Minibinder mutations against a Bacteroidaceae AraC family regulator

The target was an AraC family transcriptional regulator from Bacteroidaceae, possibly a single domain of it. The binder was a 66-residue minibinder.

Target sequence: MIETLPSGIRLKNLIQSQHTEILSREKNNDKFLHLYDIGAYWVAFERSACRLNGLFSKSELTLFRVPDCVEYVVMASVPADEAEVCLSEFIILHDGIYRKVRSEHSLPTGDYRHWHEMAVRSVLL

Starting binder sequence: GEYNVPFEGQSFRLVMDKEDIDNEDYTELFLVRVVKFQLRDQGVFISDYDEVKAIYERLVELIRSQ

This is the structural model for those sequences.
Amino acid sequence: MIETLPSGIRLKNLIQSQHTEILSREKNNDKFLHLYDIGAYWVAFERSACRLNGLFSKSELTLFRVPDCVEYVVMASVPADEAEVCLSEFIILHDGIYRKVRSEHSLPTGDYRHWHEMAVRSVLL
Amino acid sequence: GEYNVPFEGQSFRLVMDKEDIDNEDYTELFLVRVVKFQLRDQGVFISDYDEVKAIYERLVELIRSQ
Repeated sequence: MIETLPSGIRLKNLIQSQHTEILSREKNNDKFLHLYDIGAYWVAFERSACRLNGLFSKSELTLFRVPDCVEYVVMASVPADEAEVCLSEFIILHDGIYRKVRSEHSLPTGDYRHWHEMAVRSVLL
Repeated sequence: GEYNVPFEGQSFRLVMDKEDIDNEDYTELFLVRVVKFQLRDQGVFISDYDEVKAIYERLVELIRSQ
């Protein structure tokens, strides 16, 4: 395995191989920030993207679709070194590229759905 | 494939597959972000979306010229 793959290719591979599990973790995700270390960046999806964007307002958003899903997936990204600074106060569980942080704040579904709609509109403009 | 992409007197080594630029599930914004990530791998920080998009467009031209 080549450990020096470009971060963009690592991202594509992550989405292709794990999108079902990633999105399953986000369904009804009221407790956690799920992050993925793709090299130069850490990324988060959906509810976790919302939480990351709330913690680091300079996080960057983008959109993509996966098979079997008509809605856009919102992804937030933060440079890896900045993510470590931003989350320095948190206990971070590591498992390979996966990082798990327990959220201290609830994210009600209505608030999340509103954020998702605004994020999609702002990125597509 | 892998390409040397010229932009404003510099050259960037970028990877992107032809099938990705034609994939309707990948938005242009997503693909431009993939380019930005690869620039960051090389220590290049470009915050202006339109500059990264211009580099992406040069990459697409190279891909389609084959």

The site on the target combined a helix running from Ser7 through Ile15, strands including Tyr41, Glu60 to Phe64, Met75 and Ser77, and nearby residues such as Arg65, Asp81 and Val123. The binder met it mainly with its second helix and the preceding loop.

All structures were predicted, and every binding outcome was computed from them rather than measured. Each step mutated the current lead, initially the starting binder, and was compared with it.

Step 1. The predicted binding verdict for p.Gln66Asn was steady. Neither amide made lasting contact with the target from the binder's C-terminus, so shortening the side chain probably mattered little. Gln66 stayed.

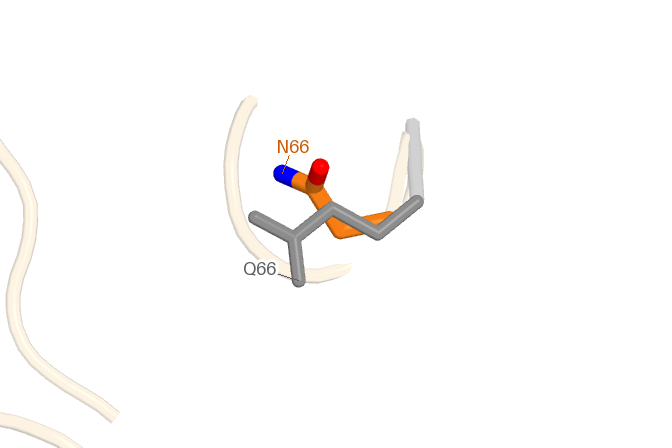
The p.Gln66Asn site, with no target residue near enough to draw; close-ups show old side chains in gray, new ones in orange and target residues in blue. These views use one predicted model apiece and draw its polar contacts as dashes; only those that persist from model to model count as bonds in the text.

Step 2. Versus the current lead, the p.Gln38Asp variant was predicted to be the stronger binder. In the second helix, Gln38 had rested against target Pro6, whereas Asp38 hydrogen-bonded to the backbone of target Ser7 and Gly8. These residues begin a helix, where exposed backbone NH groups typically suit a short, negatively charged side chain. That match probably explained the gain, and the mutation was carried forward.

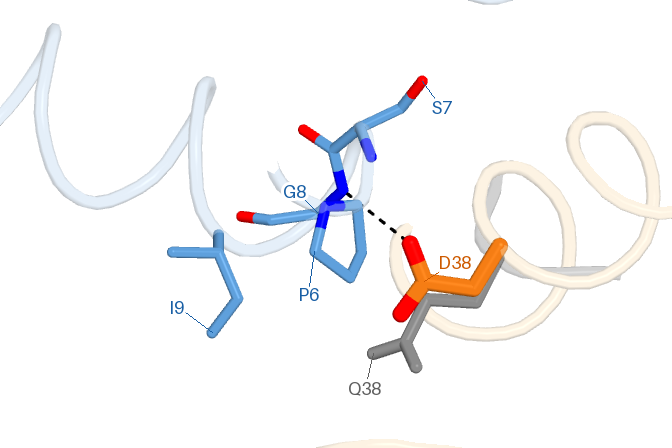
Mutation p.Gln38Asp beside target Pro6, Ser7, Gly8 and Ile9.

Step 3. With p.Asp25Pro in the binder, predicted affinity fell. This loop position kept its backbone hydrogen bond to target Arg65 but no longer packed against it. Binder Thr27 and Leu29 also lost their packing on target Leu63 and Thr62, suggesting that proline's rigid ring unsettled the loop. Asp25 stayed.

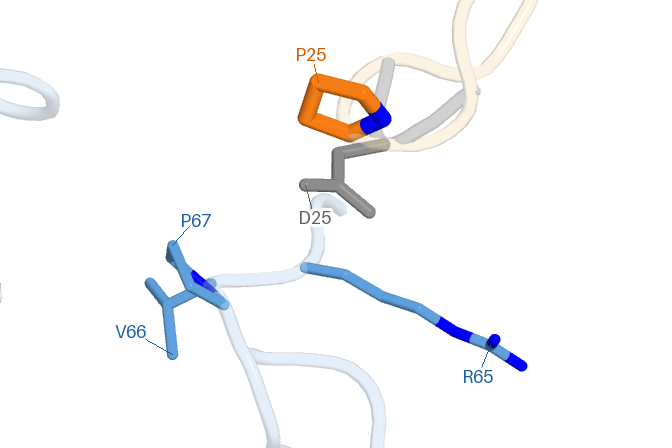
Mutation p.Asp25Pro beside target Arg65, Val66 and Pro67.

Step 4. The takeaway for p.Phe37Leu was that predicted binding deteriorated sharply. From the second helix, Phe37 had reached a largely hydrophobic pocket of target Leu11, Ile38, Tyr41, Met75 and Ser77. Leucine kept Leu11 and Tyr41 and touched Ser7 and Gly8, but missed the rest. Being hydrophobic was apparently not enough without the ring's reach, and Phe37 stayed.

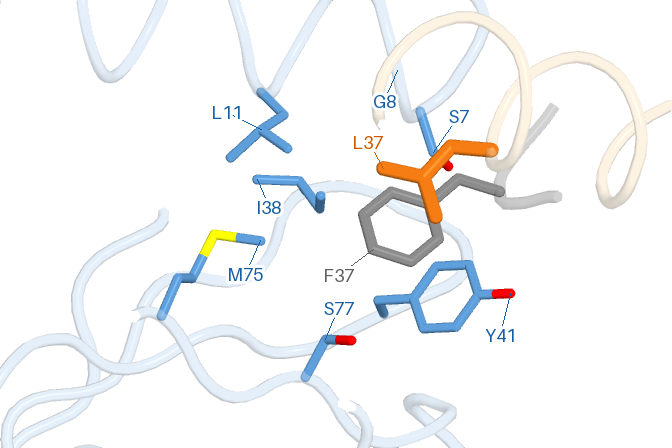
Mutation p.Phe37Leu among target Leu11, Ile38, Tyr41, Met75 and Ser77.

Step 5. In the p.Phe37Gln variant, the modelled interaction was greatly weakened. Of the ring's partners in the target, glutamine retained only Tyr41. A polar amide probably neither filled the pocket nor suited its oily lining, and the mutation was dropped.

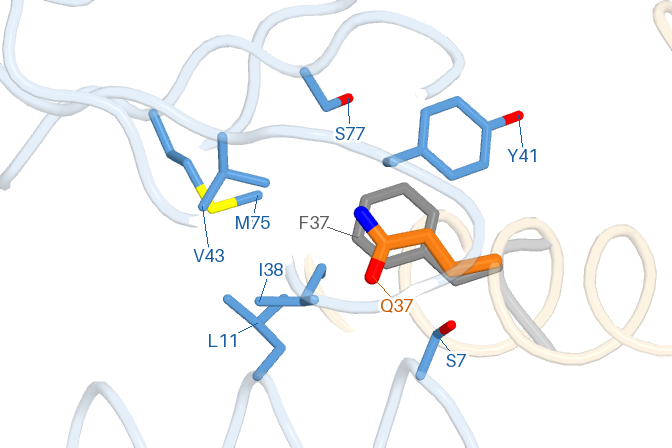
Mutation p.Phe37Gln among target Leu11, Ile38, Tyr41 and Met75.

Step 6. As for p.Asp41Ala, the variant was predicted to bind more loosely. Asp41, further along the second helix, had hydrogen-bonded to both the backbone and side chain of target Ser7. Alanine only grazed target Ser7 and Ala40, and a methyl group cannot replace those bonds, which likely explained the loss. Asp41 stayed.

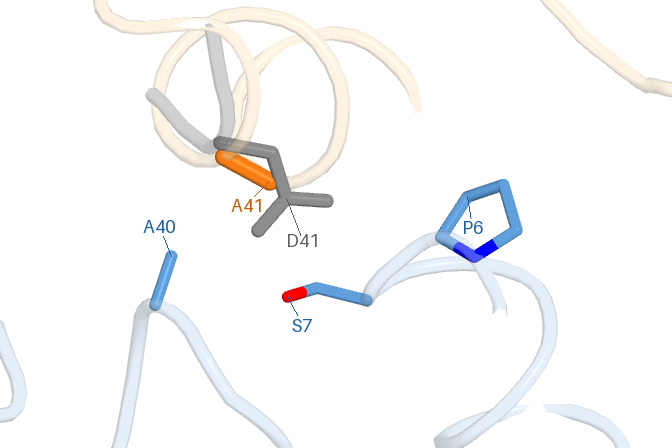
Mutation p.Asp41Ala near target Pro6, Ser7 and Ala40.

Step 7. The computed verdict on p.Thr27Ile was little change. In the binder's loop, isoleucine still packed against target Leu63 but gave up threonine's hydrogen bond to that residue's backbone and its contact with target Tyr72. New packing of binder Phe30 and Val34 against target Lys12 may have compensated. Thr27 stayed.

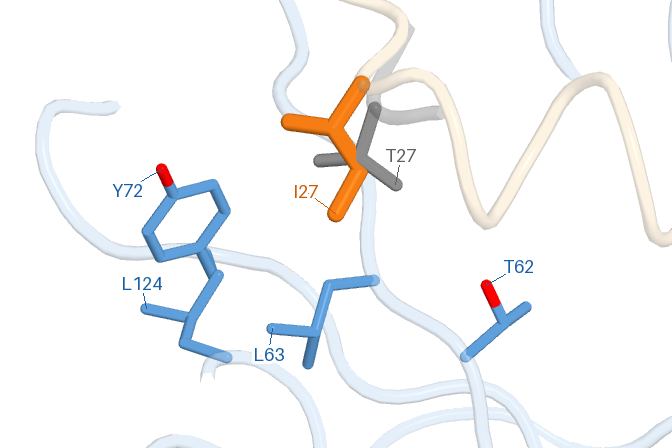
Mutation p.Thr27Ile near target Thr62, Leu63 and Tyr72.

Step 8. Against the current lead, the p.Leu29Tyr variant was predicted to be a far weaker binder. Leu29, near the start of the second helix, had lain against target Thr62 and Val123. Tyrosine kept Val123 and hydrogen-bonded to its backbone, but lost Thr62. These changes did not readily explain so large a drop. The mutation was discarded.

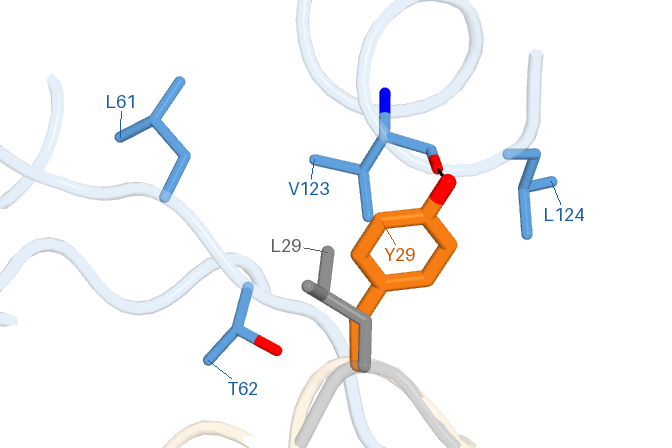
Mutation p.Leu29Tyr near target Thr62, Val123 and Leu124.

Step 9. When the binder carried p.Leu29Phe, its predicted affinity held about steady. Phenylalanine packed against target Val123 and Leu124, and a backbone hydrogen bond replaced leucine's packing on target Thr62. A ring was therefore tolerated, which pointed to the hydroxyl as tyrosine's likely problem. The lead was unchanged.

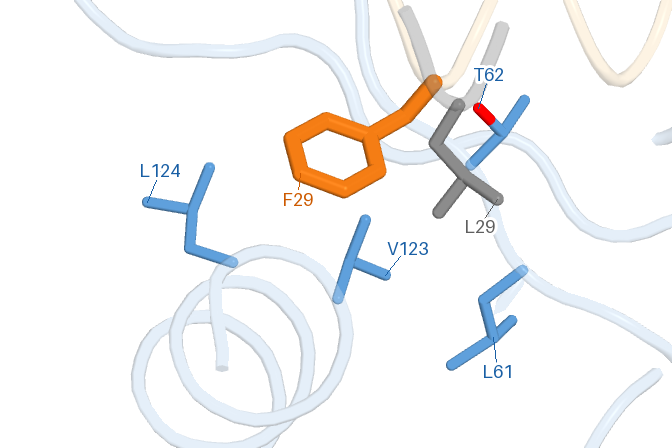
Mutation p.Leu29Phe near target Thr62, Val123 and Leu124.

Step 10. The upshot of p.Asp38Phe was that computed binding deteriorated. The ring spread over target Pro6, Gly8 and Ile9, but the aspartate's hydrogen bonds to the backbone of Ser7 and Gly8 disappeared. The start of this target helix seemed to favor a hydrogen-bond acceptor over hydrophobic cover. Asp38 stayed.

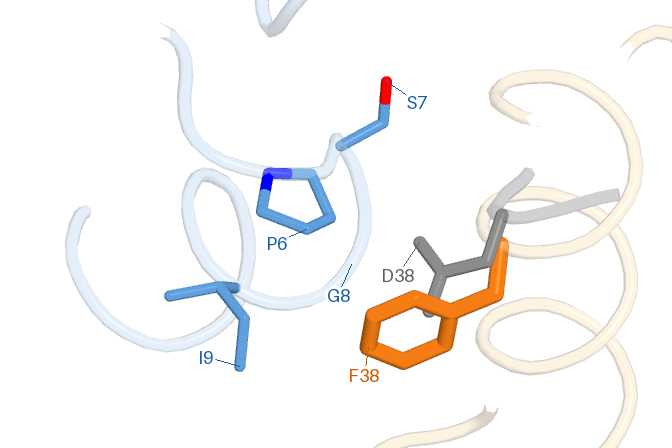
Mutation p.Asp38Phe beside target Pro6, Ser7, Gly8 and Ile9.

Step 11. In the p.Tyr26Gln variant, the predicted interaction was severely weakened. Tyr26, in the binder's loop, had leaned on target Lys12, while the variant could not be placed reliably on the target. The ring may also have helped shape the loop, though the contacts could not establish this. Tyr26 stayed.

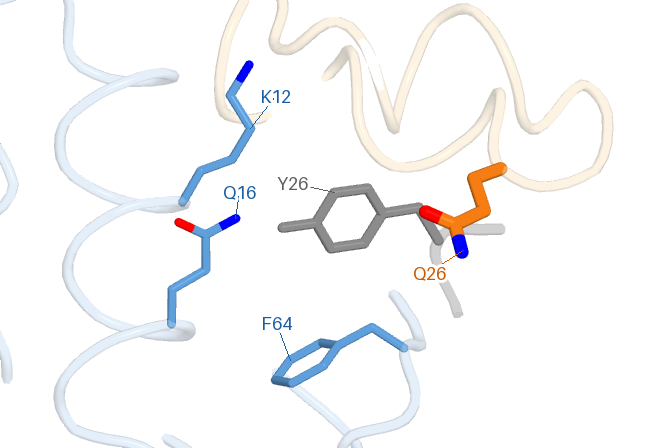
Mutation p.Tyr26Gln, overlaid on the earlier pose, near target Lys12, Gln16 and Phe64.

Step 12. Turning to p.Asp25Ser, the variant was predicted to bind much more loosely. Aspartate's packing and backbone hydrogen bond with target Arg65 vanished, serine found no stable partner, and the binder shifted position. Binder Thr27 and Leu29 lost packing too. Serine was perhaps too small to keep the loop seated, and Asp25 stayed.

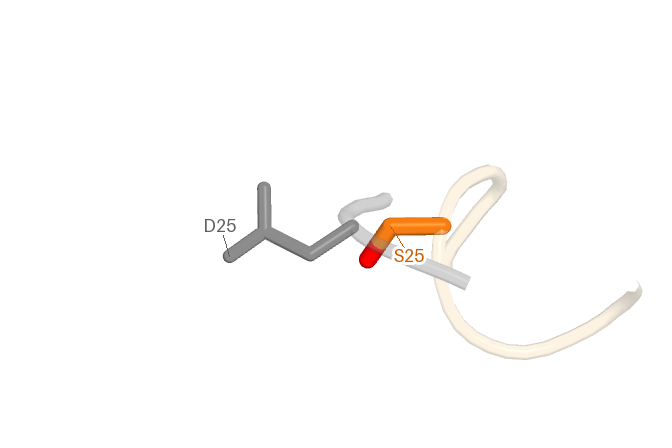
The p.Asp25Ser site, with the old binder overlaid on the new pose and no target residue near enough to draw.

Step 13. The predicted verdict on p.Leu29Pro was improved binding. Proline kept leucine's contact with target Val123 and exchanged packing on target Thr62 for a backbone hydrogen bond. Phenylalanine had made that bond without a gain, so it was unlikely to be the whole explanation. Proline often suits a helix's first turn and may have steadied this one. The mutation was carried forward.

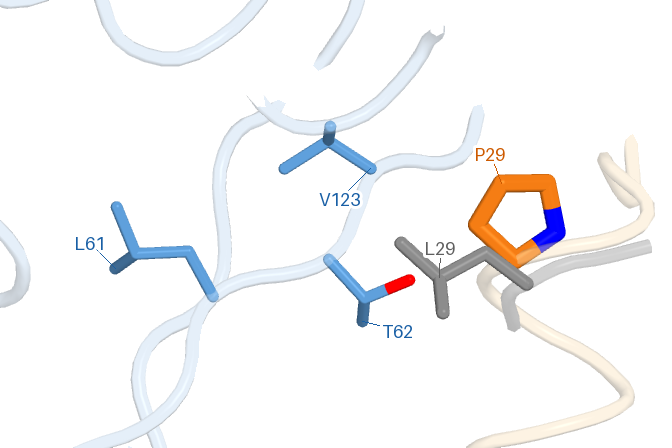
Mutation p.Leu29Pro near target Leu61, Thr62 and Val123.

Step 14. Versus the current lead, the p.Arg40Asn variant was predicted to be much the weaker binder. From the second helix, Arg40 had stretched across target Ala40, Tyr41 and Pro79 and formed a salt bridge with Asp81. The variant yielded no trustworthy bound arrangement. Asparagine lacks both the length and the charge, and either could have mattered. Arg40 stayed.

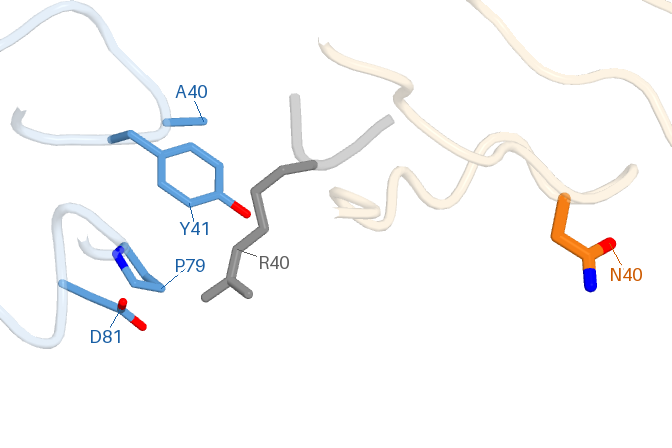
Mutation p.Arg40Asn, overlaid on the earlier pose, near target Ala40, Tyr41, Pro79 and Asp81.

Step 15. With p.Val15Pro in the binder, expected affinity rose. Val15, in the second strand, had touched target Ile9, and proline reached both Ile9 and Pro6. Binder Phe37 also regained contact with target Ser7. The compact ring plausibly fitted this nonpolar patch more closely, and the mutation was carried forward.

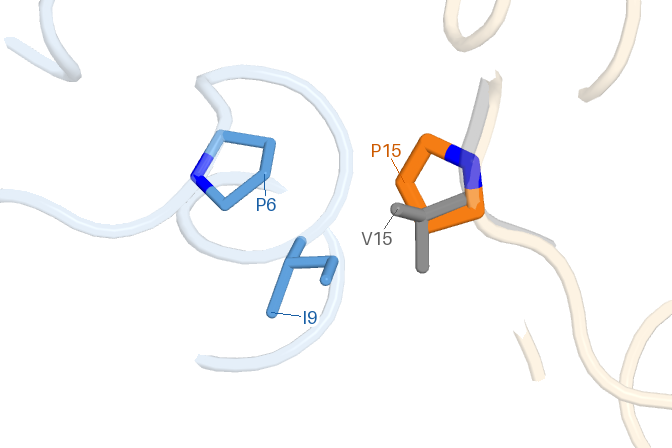
Mutation p.Val15Pro beside target Pro6 and Ile9.

Step 16. The takeaway for p.Arg33His was that predicted binding held roughly steady. In the second helix, histidine kept arginine's packing on target Thr62 but lost its salt bridge to Glu60 and hydrogen bond to the Leu61 backbone. Those links seemed dispensable, perhaps because binder Lys36 also paired with Glu60. Arg33 stayed.

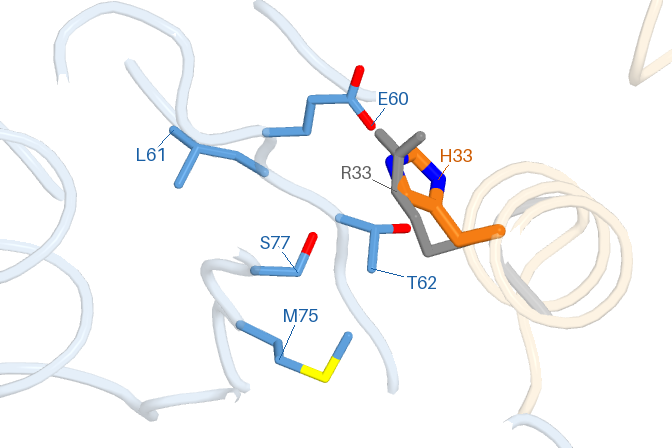
Mutation p.Arg33His near target Glu60, Leu61 and Thr62.

Step 17. In the p.Asp25Asn variant, the modelled interaction was essentially preserved. Asparagine kept the packing and backbone hydrogen bond with target Arg65, losing only the salt bridge that aspartate made in the current lead. Alongside proline and serine, this suggested that shape mattered more than charge here. Asp25 stayed.

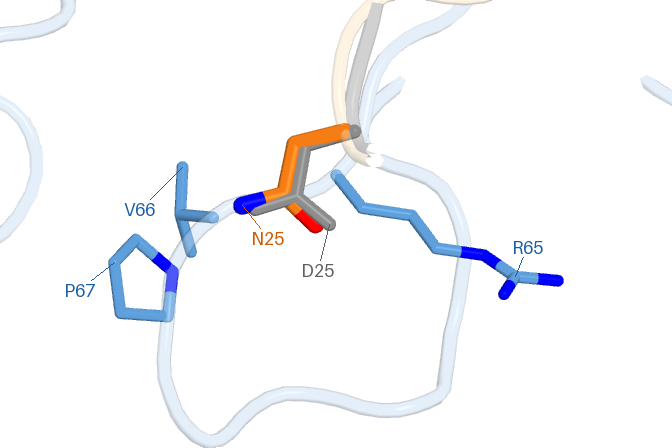
Mutation p.Asp25Asn beside target Arg65, Val66 and Pro67.

The best design combined p.Gln38Asp, p.Leu29Pro and p.Val15Pro. It was predicted to bind far better than the starting binder, with a confidently modelled interface.

Final binder sequence: GEYNVPFEGQSFRLPMDKEDIDNEDYTEPFLVRVVKFDLRDQGVFISDYDEVKAIYERLVELIRSQ

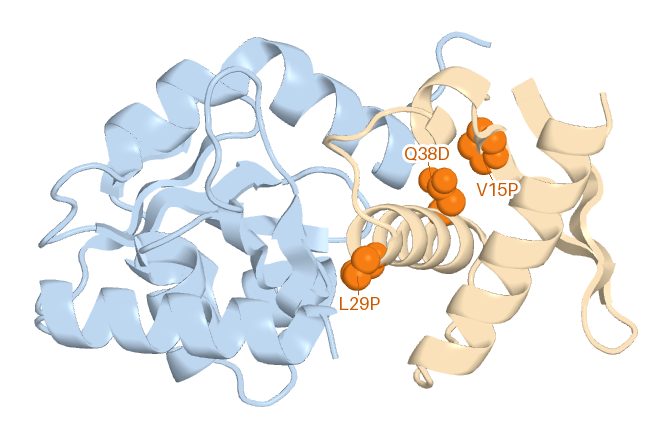
The final complex, with the target pale blue, the binder pale orange and side chains differing from the start as orange spheres.

Overall, the predictions favored a binder with an aromatic ring at 37 filling the pocket around target Leu11, Tyr41 and Met75, and a long, positive side chain at 40 reaching target Asp81. They favored aspartates at 38 and 41 bonding to the start of the target's Ser7 helix, and prolines at 15 and 29 against target Ile9 and Val123, respectively. In the binder's loop, they favored tyrosine at 26 beside target Lys12, and aspartate or asparagine at 25 against target Arg65. Binder positions 27, 33 and 66 tolerated the substitutions tried.

The binder changes to avoid, by these predictions, were leucine or glutamine at 37, asparagine at 40, phenylalanine at 38, alanine at 41, tyrosine at 29, glutamine at 26, and proline or serine at 25.